# Nanobody edits against a phosphopantetheine-binding protein from Bacillales

Target sequence: MNINVMDVLLEIIKKYYKQSSDIEINKNTKIKTLKFDSISFIRIIVEIEERLNIQFDDDFLLIEKYEILGDLEKYVLQKLNDSRT

Starting nanobody, numbered sequentially along the chain: QVQLQQSGGGLVQAGGSLRLSCAASGRTSNVVATGWFRQAPGKEREFVGGIILSRGSTTYADSVRGRFTISRDDAKATVYLQMNSLKPEDTAVYYCATLVRREGTPGSPMDEIWGQGTQVTVSS

Co-folded model of the target and the binder:
């Protein structure tokens, strides 16, 4: 069974990004253009962790670790693979 | 609801230390994470560091890594920012902010609650 990680990420991000219908968000989207303010990135991480039952490493809680959304997807895929038996 | 009360801060010489406190009251069992932010005059607010309370995971901005430490006292529902080796460029108003579950269950919506801010001034 394959989880579509990008679909999960898009669902969570669109919940907190108010311009959901005007801009196509995909793996090439630069994360800085999403303009997460304040504590919003930590919020998104917590929701990803709960939805996918994974845990981000401490250094990867920083938004600066990711240039495009595809970088976040790649990291999440790595953590999902690590959590397998 | 959850309310935040900040304390600590003030004037300190370069190389000195301060500890900021962010005390939560109300339904504090619903608090998920706490972040620290700062805003210097004429600059945008920037992230300093944060903690995810369920597991104690912490992260820090590169500008403060190794000098600032976040800790907590769960019995007092308080998060601390220990600031060591302070520099004049650390001068700013410091804010804590918390993510709080509306219903206290995983997956429920989270609100963002902000403290009132505290001034930190580091003289050279």
């Amino acid at each position: 069974m394959n989880i579509n990680v990008m679909d999960v990420l898009l669902e969570i991000i669109k919940k907190y990004y108010k311009q959901s219908s005007d801009i196509e968000i995909n793996k090439n989207t630069k994360i800085k253009t999403l303009k997460f303010d304040s504590i919003s990135f930590i919020r998104i991480i917590v929701e990803i962790e709960e939805r996918l039952n994974i845990q981000f490493d401490d250094d990867f809680l920083l938004i600066e670790k990711y240039e495009i959304l595809g970088d976040l997807e790649k990291y999440v895929l790595q953590k999902l693979n690590d959590s397998r038996t | 609801q959850v309310q935040l009360q900040q304390s600590g801060g003030g004037l300190v010489q370069a190389g000195g230390s301060l500890r900021l406190s962010c005390a939560a009251s109300g339904r504090t069992s619903n608090v998920v994470a706490t972040g620290w932010f700062r805003q210097a005059p004429g600059k945008e607010r920037e992230f300093v560091g944060g903690i995810i309370l369920s597991r104690g995971s912490t992260t820090y901005a590169d500008s403060v890594r190794g000098r600032f430490t976040i800790s907590r006292d769960d019995a007092k529902a308080t998060v601390y920012l220990q600031m060591n080796s302070l520099k004049p460029e650390d001068t700013a108003v410091y804010y804590c902010a918390t993510l709080v579950r509306r219903e206290g269950t995983p997956g429920s919506p989270m609100d963002e609650i902000w403290g009132q801010g505290t001034q930190v001034t580091v003289s050279s």

All structures and outcomes described here are computational predictions of the binding interface, not measurements.

## Trial 1: Glu103Asp/Gly104Pro

Scoring Glu103Asp/Gly104Pro suggests essentially unchanged binding relative to the starting design. Neither CDR3 position makes a lasting contact with the target before or after, which probably explains why a shorter acid and a stiffer backbone are tolerated. The starting design remains the running best.

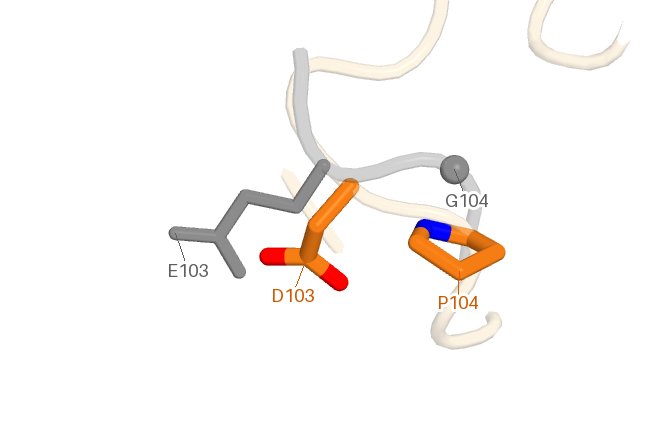
Glu103Asp/Gly104Pro, with no target residue near enough to draw; close-ups show old side chains in gray, new ones in orange and target residues in blue. Dashes in these pictures mark polar contacts in a single prediction; only those that persist from model to model count as bonds in the text.

## Trial 2: Leu99Ile

Predicted binding after Leu99Ile remains comparable. In CDR3, Leu99 rests against target Ile39, Ile42 and Arg43. Isoleucine, equally hydrophobic but branched nearer the backbone, gives up the Ile42 contact, and the backbone hydrogen bond from binder Gly107 to target Glu50 also disappears. Neither loss carries an evident cost, but the edit is not kept.

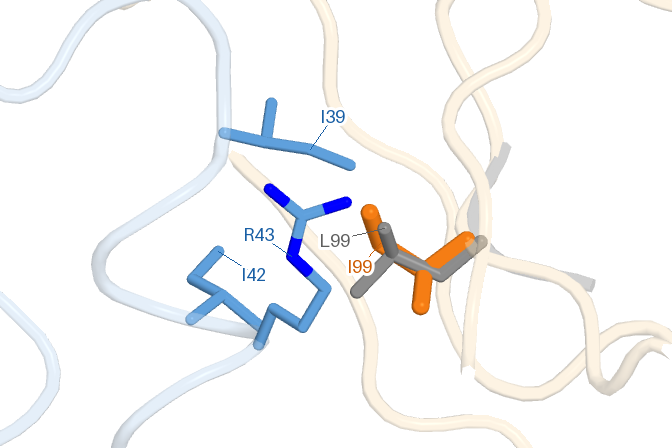
Leu99Ile beside target Ile39, Ile42 and Arg43.

## Trial 3: Ile52Asn/Arg55Gln

Ile52Asn/Arg55Gln greatly weakens predicted affinity. In CDR2, Ile52 originally touches target Leu61, while Arg55 forms a salt bridge with target Glu49, lies along Gln55 and hydrogen-bonds to the Phe56 backbone. The variant cannot be placed reliably on the target, so its contacts are unknown. Removing a hydrophobic group and a positive charge together plausibly loosens this loop's hold.

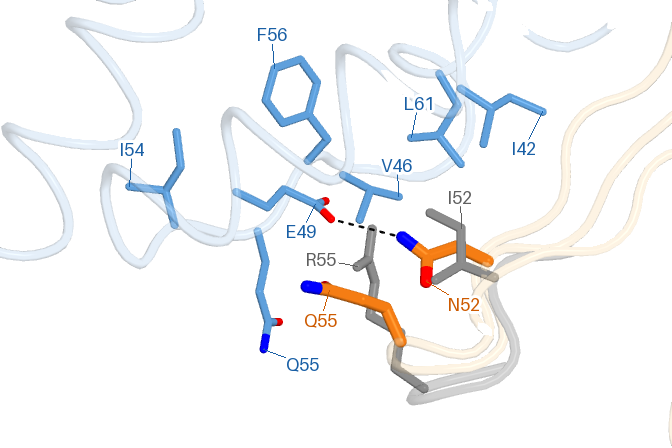
Ile52Asn/Arg55Gln with target residues including Glu49, Gln55, Phe56 and Leu61.

## Trial 4: Gly104Ala/Pro109Met

The computed change for Gly104Ala/Pro109Met is an increase in binding. Position 104 stays clear of the target, but Met109 reaches target Lys15 and Tyr16, where proline had no stable contact. The binder's Gly107 backbone switches its hydrogen bond from target Glu50 to Lys15, and its Met110 backbone bonds to Tyr16. Binder Ile52 also gains target Ile42, while Phe37 loses Ser38.

A flexible, nonpolar methionine suits an aromatic ring and the hydrocarbon stem of a lysine, although its contribution is not separated from that of Ala104. Both edits enter the running best.

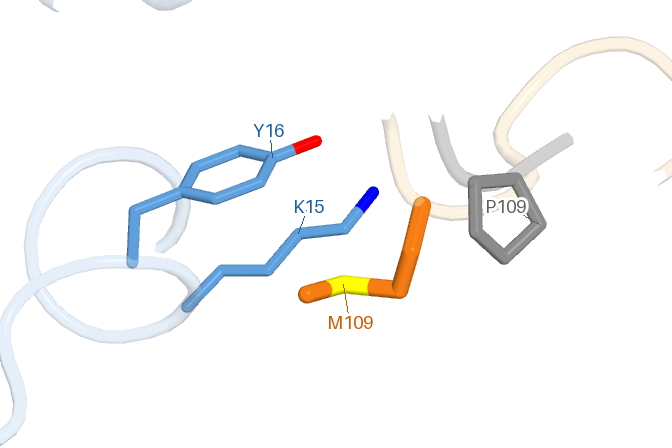
Pro109Met beside target Lys15 and Tyr16.

## Trial 5: Leu99Gly

Adding Leu99Gly to the running best should make binding weaker. Glycine only grazes target Ile39 and Arg43 and does not reach Ile42, and renewed contact between binder Phe37 and target Ser38 does not compensate. Since isoleucine was tolerated, position 99 appears to need nonpolar bulk more than leucine's exact shape.

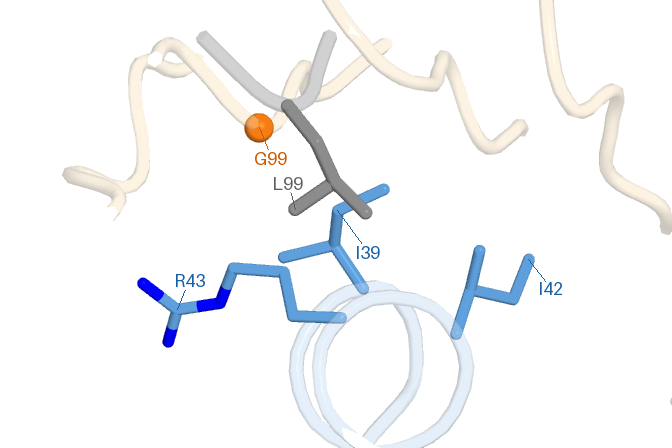
Leu99Gly beside target Ile39, Ile42 and Arg43.

## Trial 6: Ile52Trp/Leu99Val/Met110Tyr

Scoring Ile52Trp/Leu99Val/Met110Tyr suggests much poorer binding. Trp52 and Val99 retain their predecessors' partners. Tyr110, like methionine, covers target Arg43, Val46 and Glu47, and adds a hydrogen bond to Glu50. However, the backbone bonds from binder positions 107 and 110 to target Lys15 and Tyr16 vanish. The aromatic rings may fit poorly, but with new contacts also forming elsewhere, the size of the drop is not well explained.

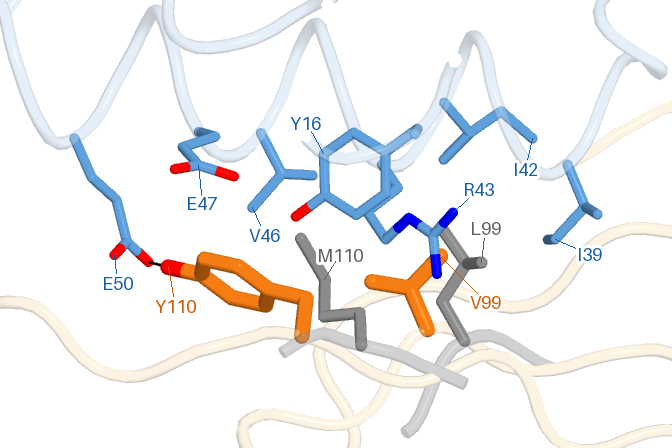
Leu99Val and Met110Tyr with target residues including Tyr16, Ile39, Arg43 and Glu50.

## Trial 7: Arg55Ser/Thr59Lys

Modelled binding deteriorates after Arg55Ser/Thr59Lys. Serine is too short to keep arginine's links to target Glu49 and the Phe56 backbone. Lys59, also in CDR2, trades threonine's hydrogen bond to the target Asp58 backbone for a salt bridge with Asp59, while staying against Leu61 and Leu62. Binder Arg101 also comes near the like-charged target Lys15. The new ion pair apparently does not offset these changes.

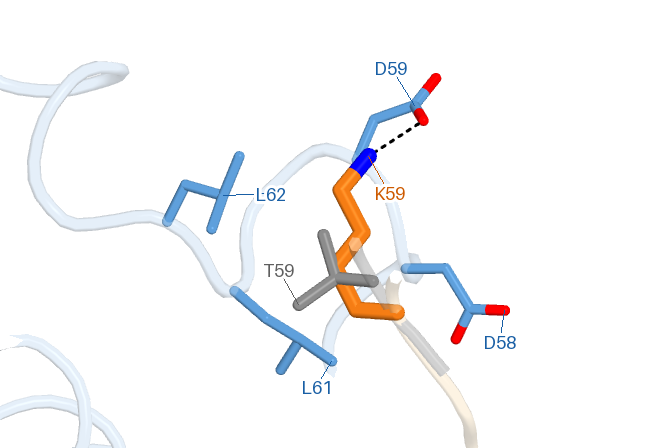
Thr59Lys beside target Asp58, Asp59, Leu61 and Leu62.

## Trial 8: Arg55Lys/Ser108Phe

Arg55Lys/Ser108Phe lowers predicted affinity. Lysine preserves the salt bridge with target Glu49 and the contact with Gln55, but not the hydrogen bond to the Phe56 backbone. In CDR3, Phe108 merely brushes target Lys15, Tyr16 and Glu47, as serine did. Arginine's branched head can serve several acceptors at once, so charge alone may be insufficient, though the phenylalanine could also contribute to the loss.

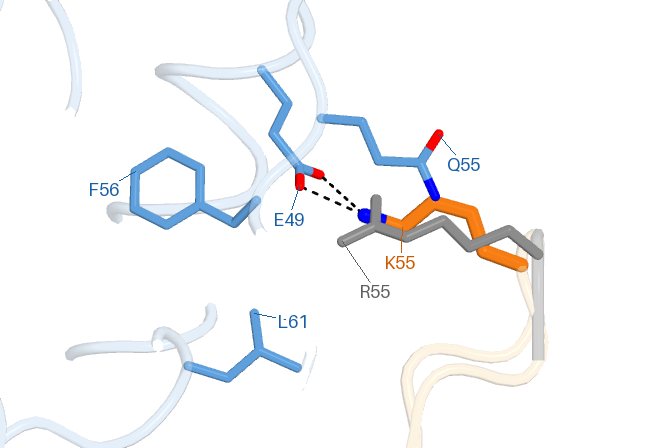
Arg55Lys with target Glu49, Gln55, Phe56 and Leu61.

## Trial 9: Leu99Asn/Asp111Glu

For Leu99Asn/Asp111Glu, the computed change is a decrease in binding. Asn99 hydrogen-bonds to the target Ile39 backbone but loses Ile42 and brings a polar amide onto a largely nonpolar patch. Glu111 gives up aspartate's faint contact with target Arg43, and binder Glu112 loses its salt bridge to that residue. The result fits a hydrophobic preference at position 99 without isolating it.

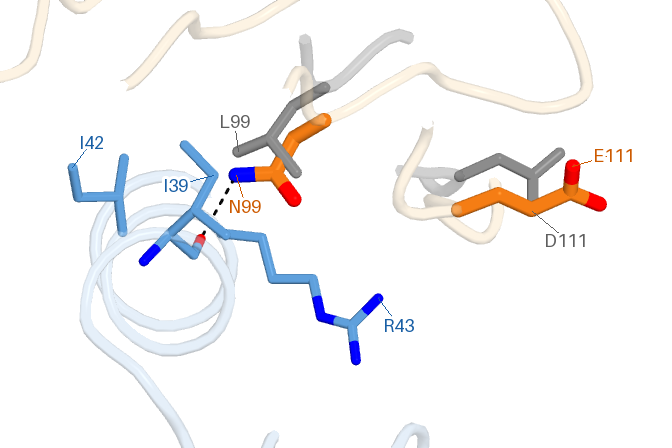
Leu99Asn/Asp111Glu near target Ile39, Ile42 and Arg43.

## Trial 10: Thr58Val/Asp111Pro

Adding Thr58Val/Asp111Pro should make binding much weaker. The original residues only skim the target, Thr58 at Asp58 and Asp111 at Arg43, and the replacements add nothing. The larger changes are indirect: binder Met109 leaves target Lys15 and meets Arg43, and the CDR3 backbone bonds to Lys15 and Tyr16 break. Proline's constrained backbone may reshape the loop.

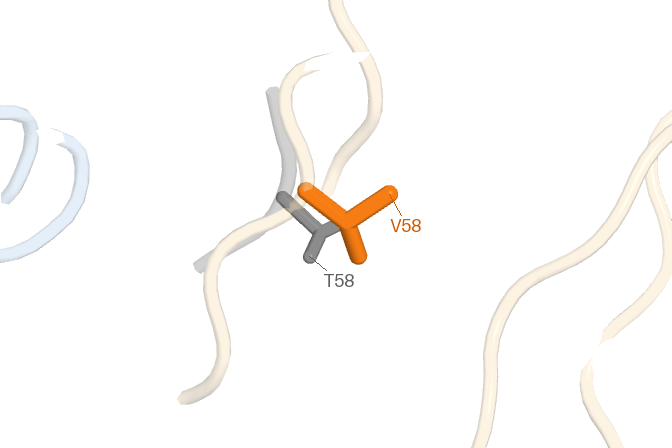
Thr58Val, with no target residue near enough to draw.

## Trial 11: Ala33Trp/Arg55Ile/Asp111Arg

Scoring Ala33Trp/Arg55Ile/Asp111Arg suggests poorer binding, and the nanobody adopts a different pose. In CDR1, Trp33 lies against target Ile39 and Ile42, where alanine hardly reached Ile42. Ile55 sits by target Asp58 and Leu62 instead of Glu49, and Arg111 has no persistent partner. Added bulk or the lost Arg55 anchor could drive the rearrangement.

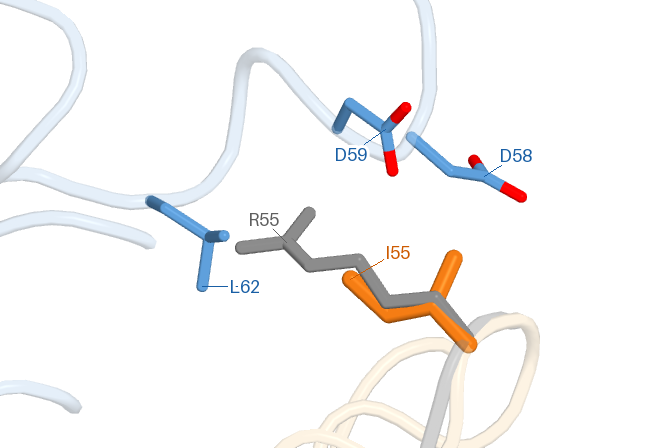
Arg55Ile with target Asp58, Asp59 and Leu62, the old binder superimposed on the new pose.

## Trial 12: Ala33Pro/Ser57Arg/Met109Leu

Predicted binding deteriorates sharply after Ala33Pro/Ser57Arg/Met109Leu. Pro33 meets target Val46, Arg57 in CDR2 replaces serine's hydrogen bond to target Asp58 with a salt bridge, and Leu109 keeps methionine's partners, target Lys15 and Tyr16. Binder Ile52 and Thr59 lose target Ile42 and Leu61, respectively, while Trp114 gains Ile39. These contacts do not readily account for so large a fall.

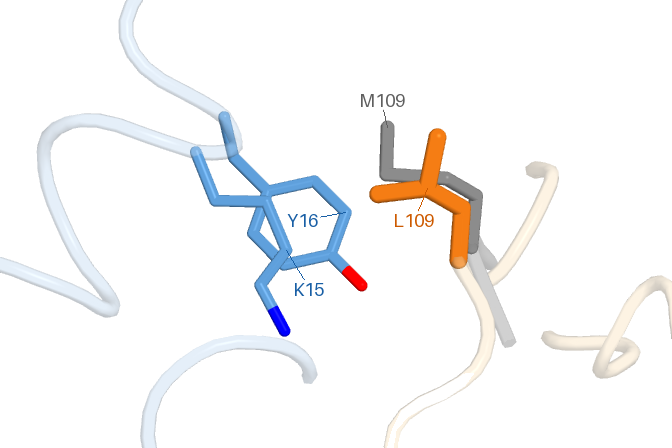
Met109Leu beside target Lys15 and Tyr16.

## Trial 13: Ser57Gly/Ala97Arg/Thr105Ile

Ser57Gly/Ala97Arg/Thr105Ile improves predicted affinity. At the base of CDR3, where alanine scarcely reached target Ile39, Arg97 lies against it and forms a salt bridge with Asp37. Gly57 loses serine's hydrogen bond to target Asp58, but the binder's Thr58 backbone supplies one instead. Position 105 remains off the interface, and binder Glu112 loses contact with target Ile39.

Arginine's nonpolar stem and charged tip suit the neighboring isoleucine and aspartate, a plausible but unisolated source of the gain. All three edits are carried into the running best.

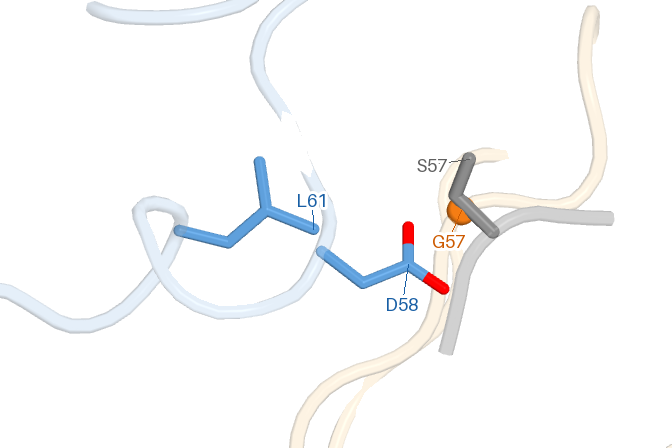
Ser57Gly beside target Asp58 and Leu61.

## Trial 14: Gly35Tyr/Gly107Ala

The computed change for Gly35Tyr/Gly107Ala is a large decrease in binding. Tyr35 in CDR1 presses against target Ile39 and Ile42, where glycine only grazed Ile39. Ala107 lacks glycine's backbone bond to target Lys15, and binder Met110 no longer rests on target Arg43 or Glu47. The tyrosine may crowd the interface, or CDR3 may need glycine's flexibility.

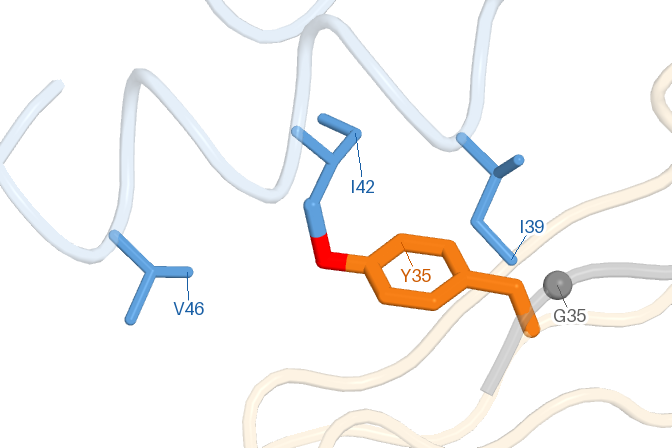
Gly35Tyr beside target Ile39, Ile42 and Val46.

## Trial 15: Arg55Glu/Arg101His

Adding Arg55Glu/Arg101His should make binding far weaker. Glu55 puts a negative charge beside target Glu49, replacing attraction with likely repulsion, and loses the bond to the Phe56 backbone. In CDR3, the Arg101 salt bridge to target Glu50 becomes a hydrogen bond from the mostly neutral histidine. Both edits remove positive charge facing an acidic stretch of target helix, which probably underlies the loss.

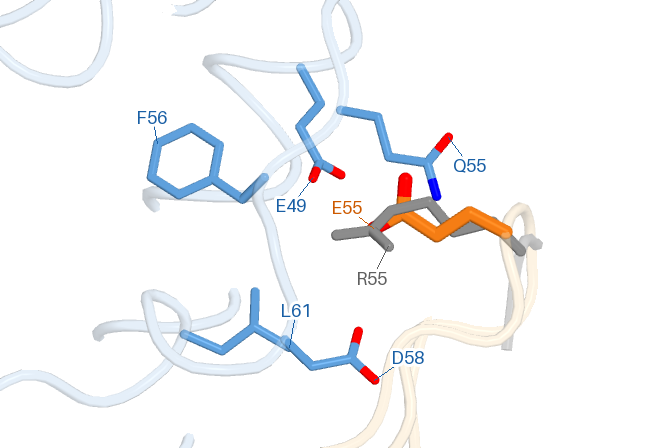
Arg55Glu with target residues including Glu49, Gln55 and Phe56.

## Trial 16: Glu112Arg

Scoring Glu112Arg suggests better binding. In CDR3, Glu112 pairs with target Arg43 but sits near the like-charged Asp37. Arginine reverses this arrangement, bridging to Asp37 while lying near Arg43, and it also contacts target Ile39 and hydrogen-bonds to Ser40. These additions appear to outweigh the repulsion from Arg43. The gain belongs to this edit alone, and it joins the running best.

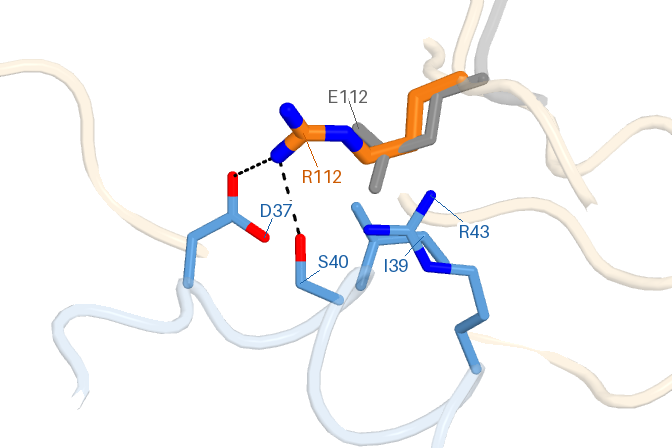
Glu112Arg with target Asp37, Ile39, Ser40 and Arg43.

## Trial 17: Arg97Leu/Gly107Arg/Arg112Asp

Modelled binding deteriorates greatly after Arg97Leu/Gly107Arg/Arg112Asp. Leu97 still touches target Ile39 and Asp112 pairs with Arg43, but neither bridges to Asp37, and the Ser40 hydrogen bond is gone. Arg107 keeps the backbone bond to target Lys15 while bringing its charge against Arg51. Leaving Asp37 unpaired and adding this repulsion probably outweigh new salt bridges elsewhere.

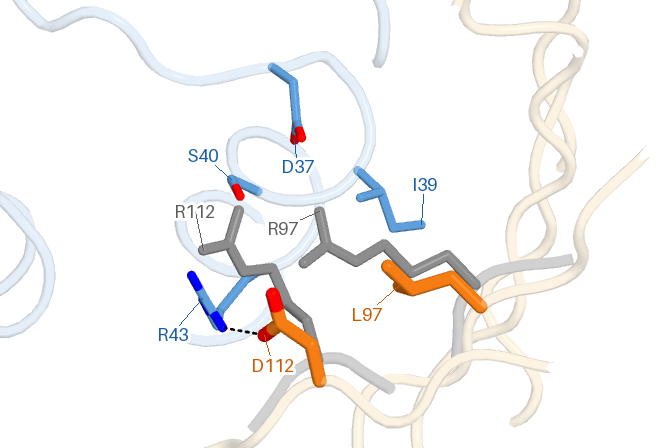
Arg97Leu and Arg112Asp with target Asp37, Ile39, Ser40 and Arg43.

## Trial 18: Ile52Met/Arg55Thr/Leu99Phe

Ile52Met/Arg55Thr/Leu99Phe severely weakens predicted affinity, and no dependable pose emerges. In the running best, Ile52 touches target Ile42, Val46 and Leu61, Leu99 covers Ile39, Ile42 and Arg43, and Arg55 holds Glu49. Threonine cannot form that salt bridge, and the other replacements may fit their hydrophobic sites poorly, but the causes cannot be separated.

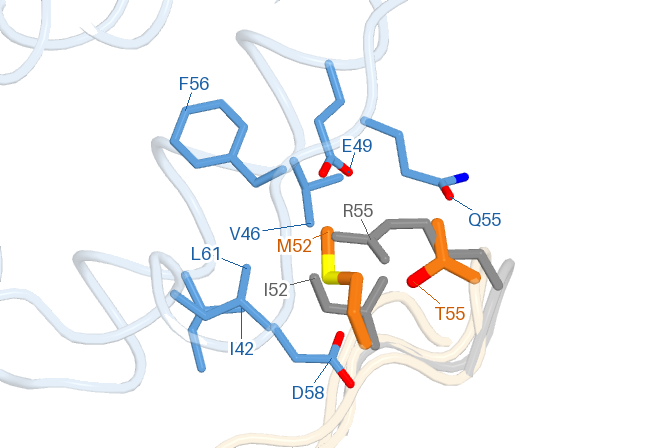
Ile52Met and Arg55Thr, superimposed on the earlier pose, with target residues including Ile42, Glu49 and Leu61.

## Trial 19: Gly57Thr/Thr59Ile/Arg101Ser

For Gly57Thr/Thr59Ile/Arg101Ser, computed binding decreases steeply and the pose shifts. Thr57 settles against target Asp58, which glycine only brushed, and Ile59 keeps Leu62 but loses Leu61. Ser101 cannot maintain the salt bridge to target Glu50, and binder Val32 and Ile52 both leave target Val46. New CDR3 bonds to target Arg43 apparently cannot repay these losses.

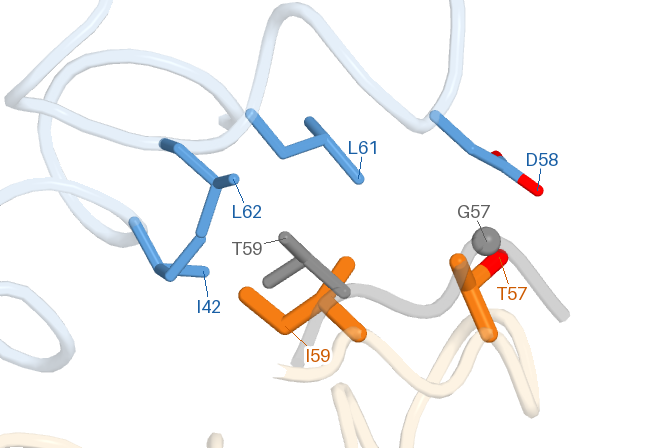
Gly57Thr and Thr59Ile with target Ile42, Asp58, Leu61 and Leu62.

## Final design

The best design overall comes from trial 16 and carries Ser57Gly/Ala97Arg/Gly104Ala/Thr105Ile/Pro109Met/Glu112Arg. Its interface is modelled with confidence, and it is predicted to bind far better than the starting nanobody.

Final sequence: QVQLQQSGGGLVQAGGSLRLSCAASGRTSNVVATGWFRQAPGKEREFVGGIILSRGGTTYADSVRGRFTISRDDAKATVYLQMNSLKPEDTAVYYCRTLVRREAIPGSMMDRIWGQGTQVTVSS

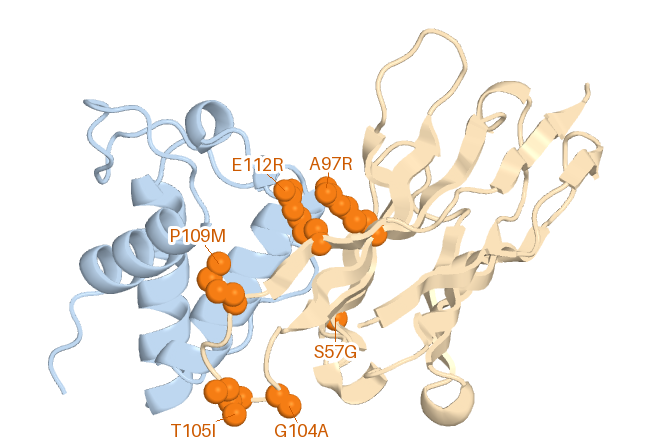
The final complex, with the target in pale blue, the binder in pale orange and side chains that differ from the start as orange spheres.

## What the target wants from a binder

The predictions favor medium-sized nonpolar side chains over target Ile39, Ile42, Val46, Leu61 and Leu62. Binder Val32, Ile52, Leu99 and Met110 supply these, helped by Thr59 and framework Phe37 and Phe47. Position 99 accepts leucine or isoleucine but fares worse as glycine.

Around this patch, the models favor arginines facing target acids: binder Arg55 at Glu49, Arg101 at Glu50, and Arg97 and Arg112 at Asp37. Only Arg112 is supported by a single edit. Every variant replacing Arg55 scores worse, even with lysine, although each carries other changes.

The predictions also favor a CDR3 that reaches target Lys15 and Tyr16 through Met109 and the backbones of Gly107 and Met110. They argue against removing positive charge opposite the acids, disturbing that loop's backbone bonds, and, more tentatively, adding large aromatic rings over the hydrophobic patch.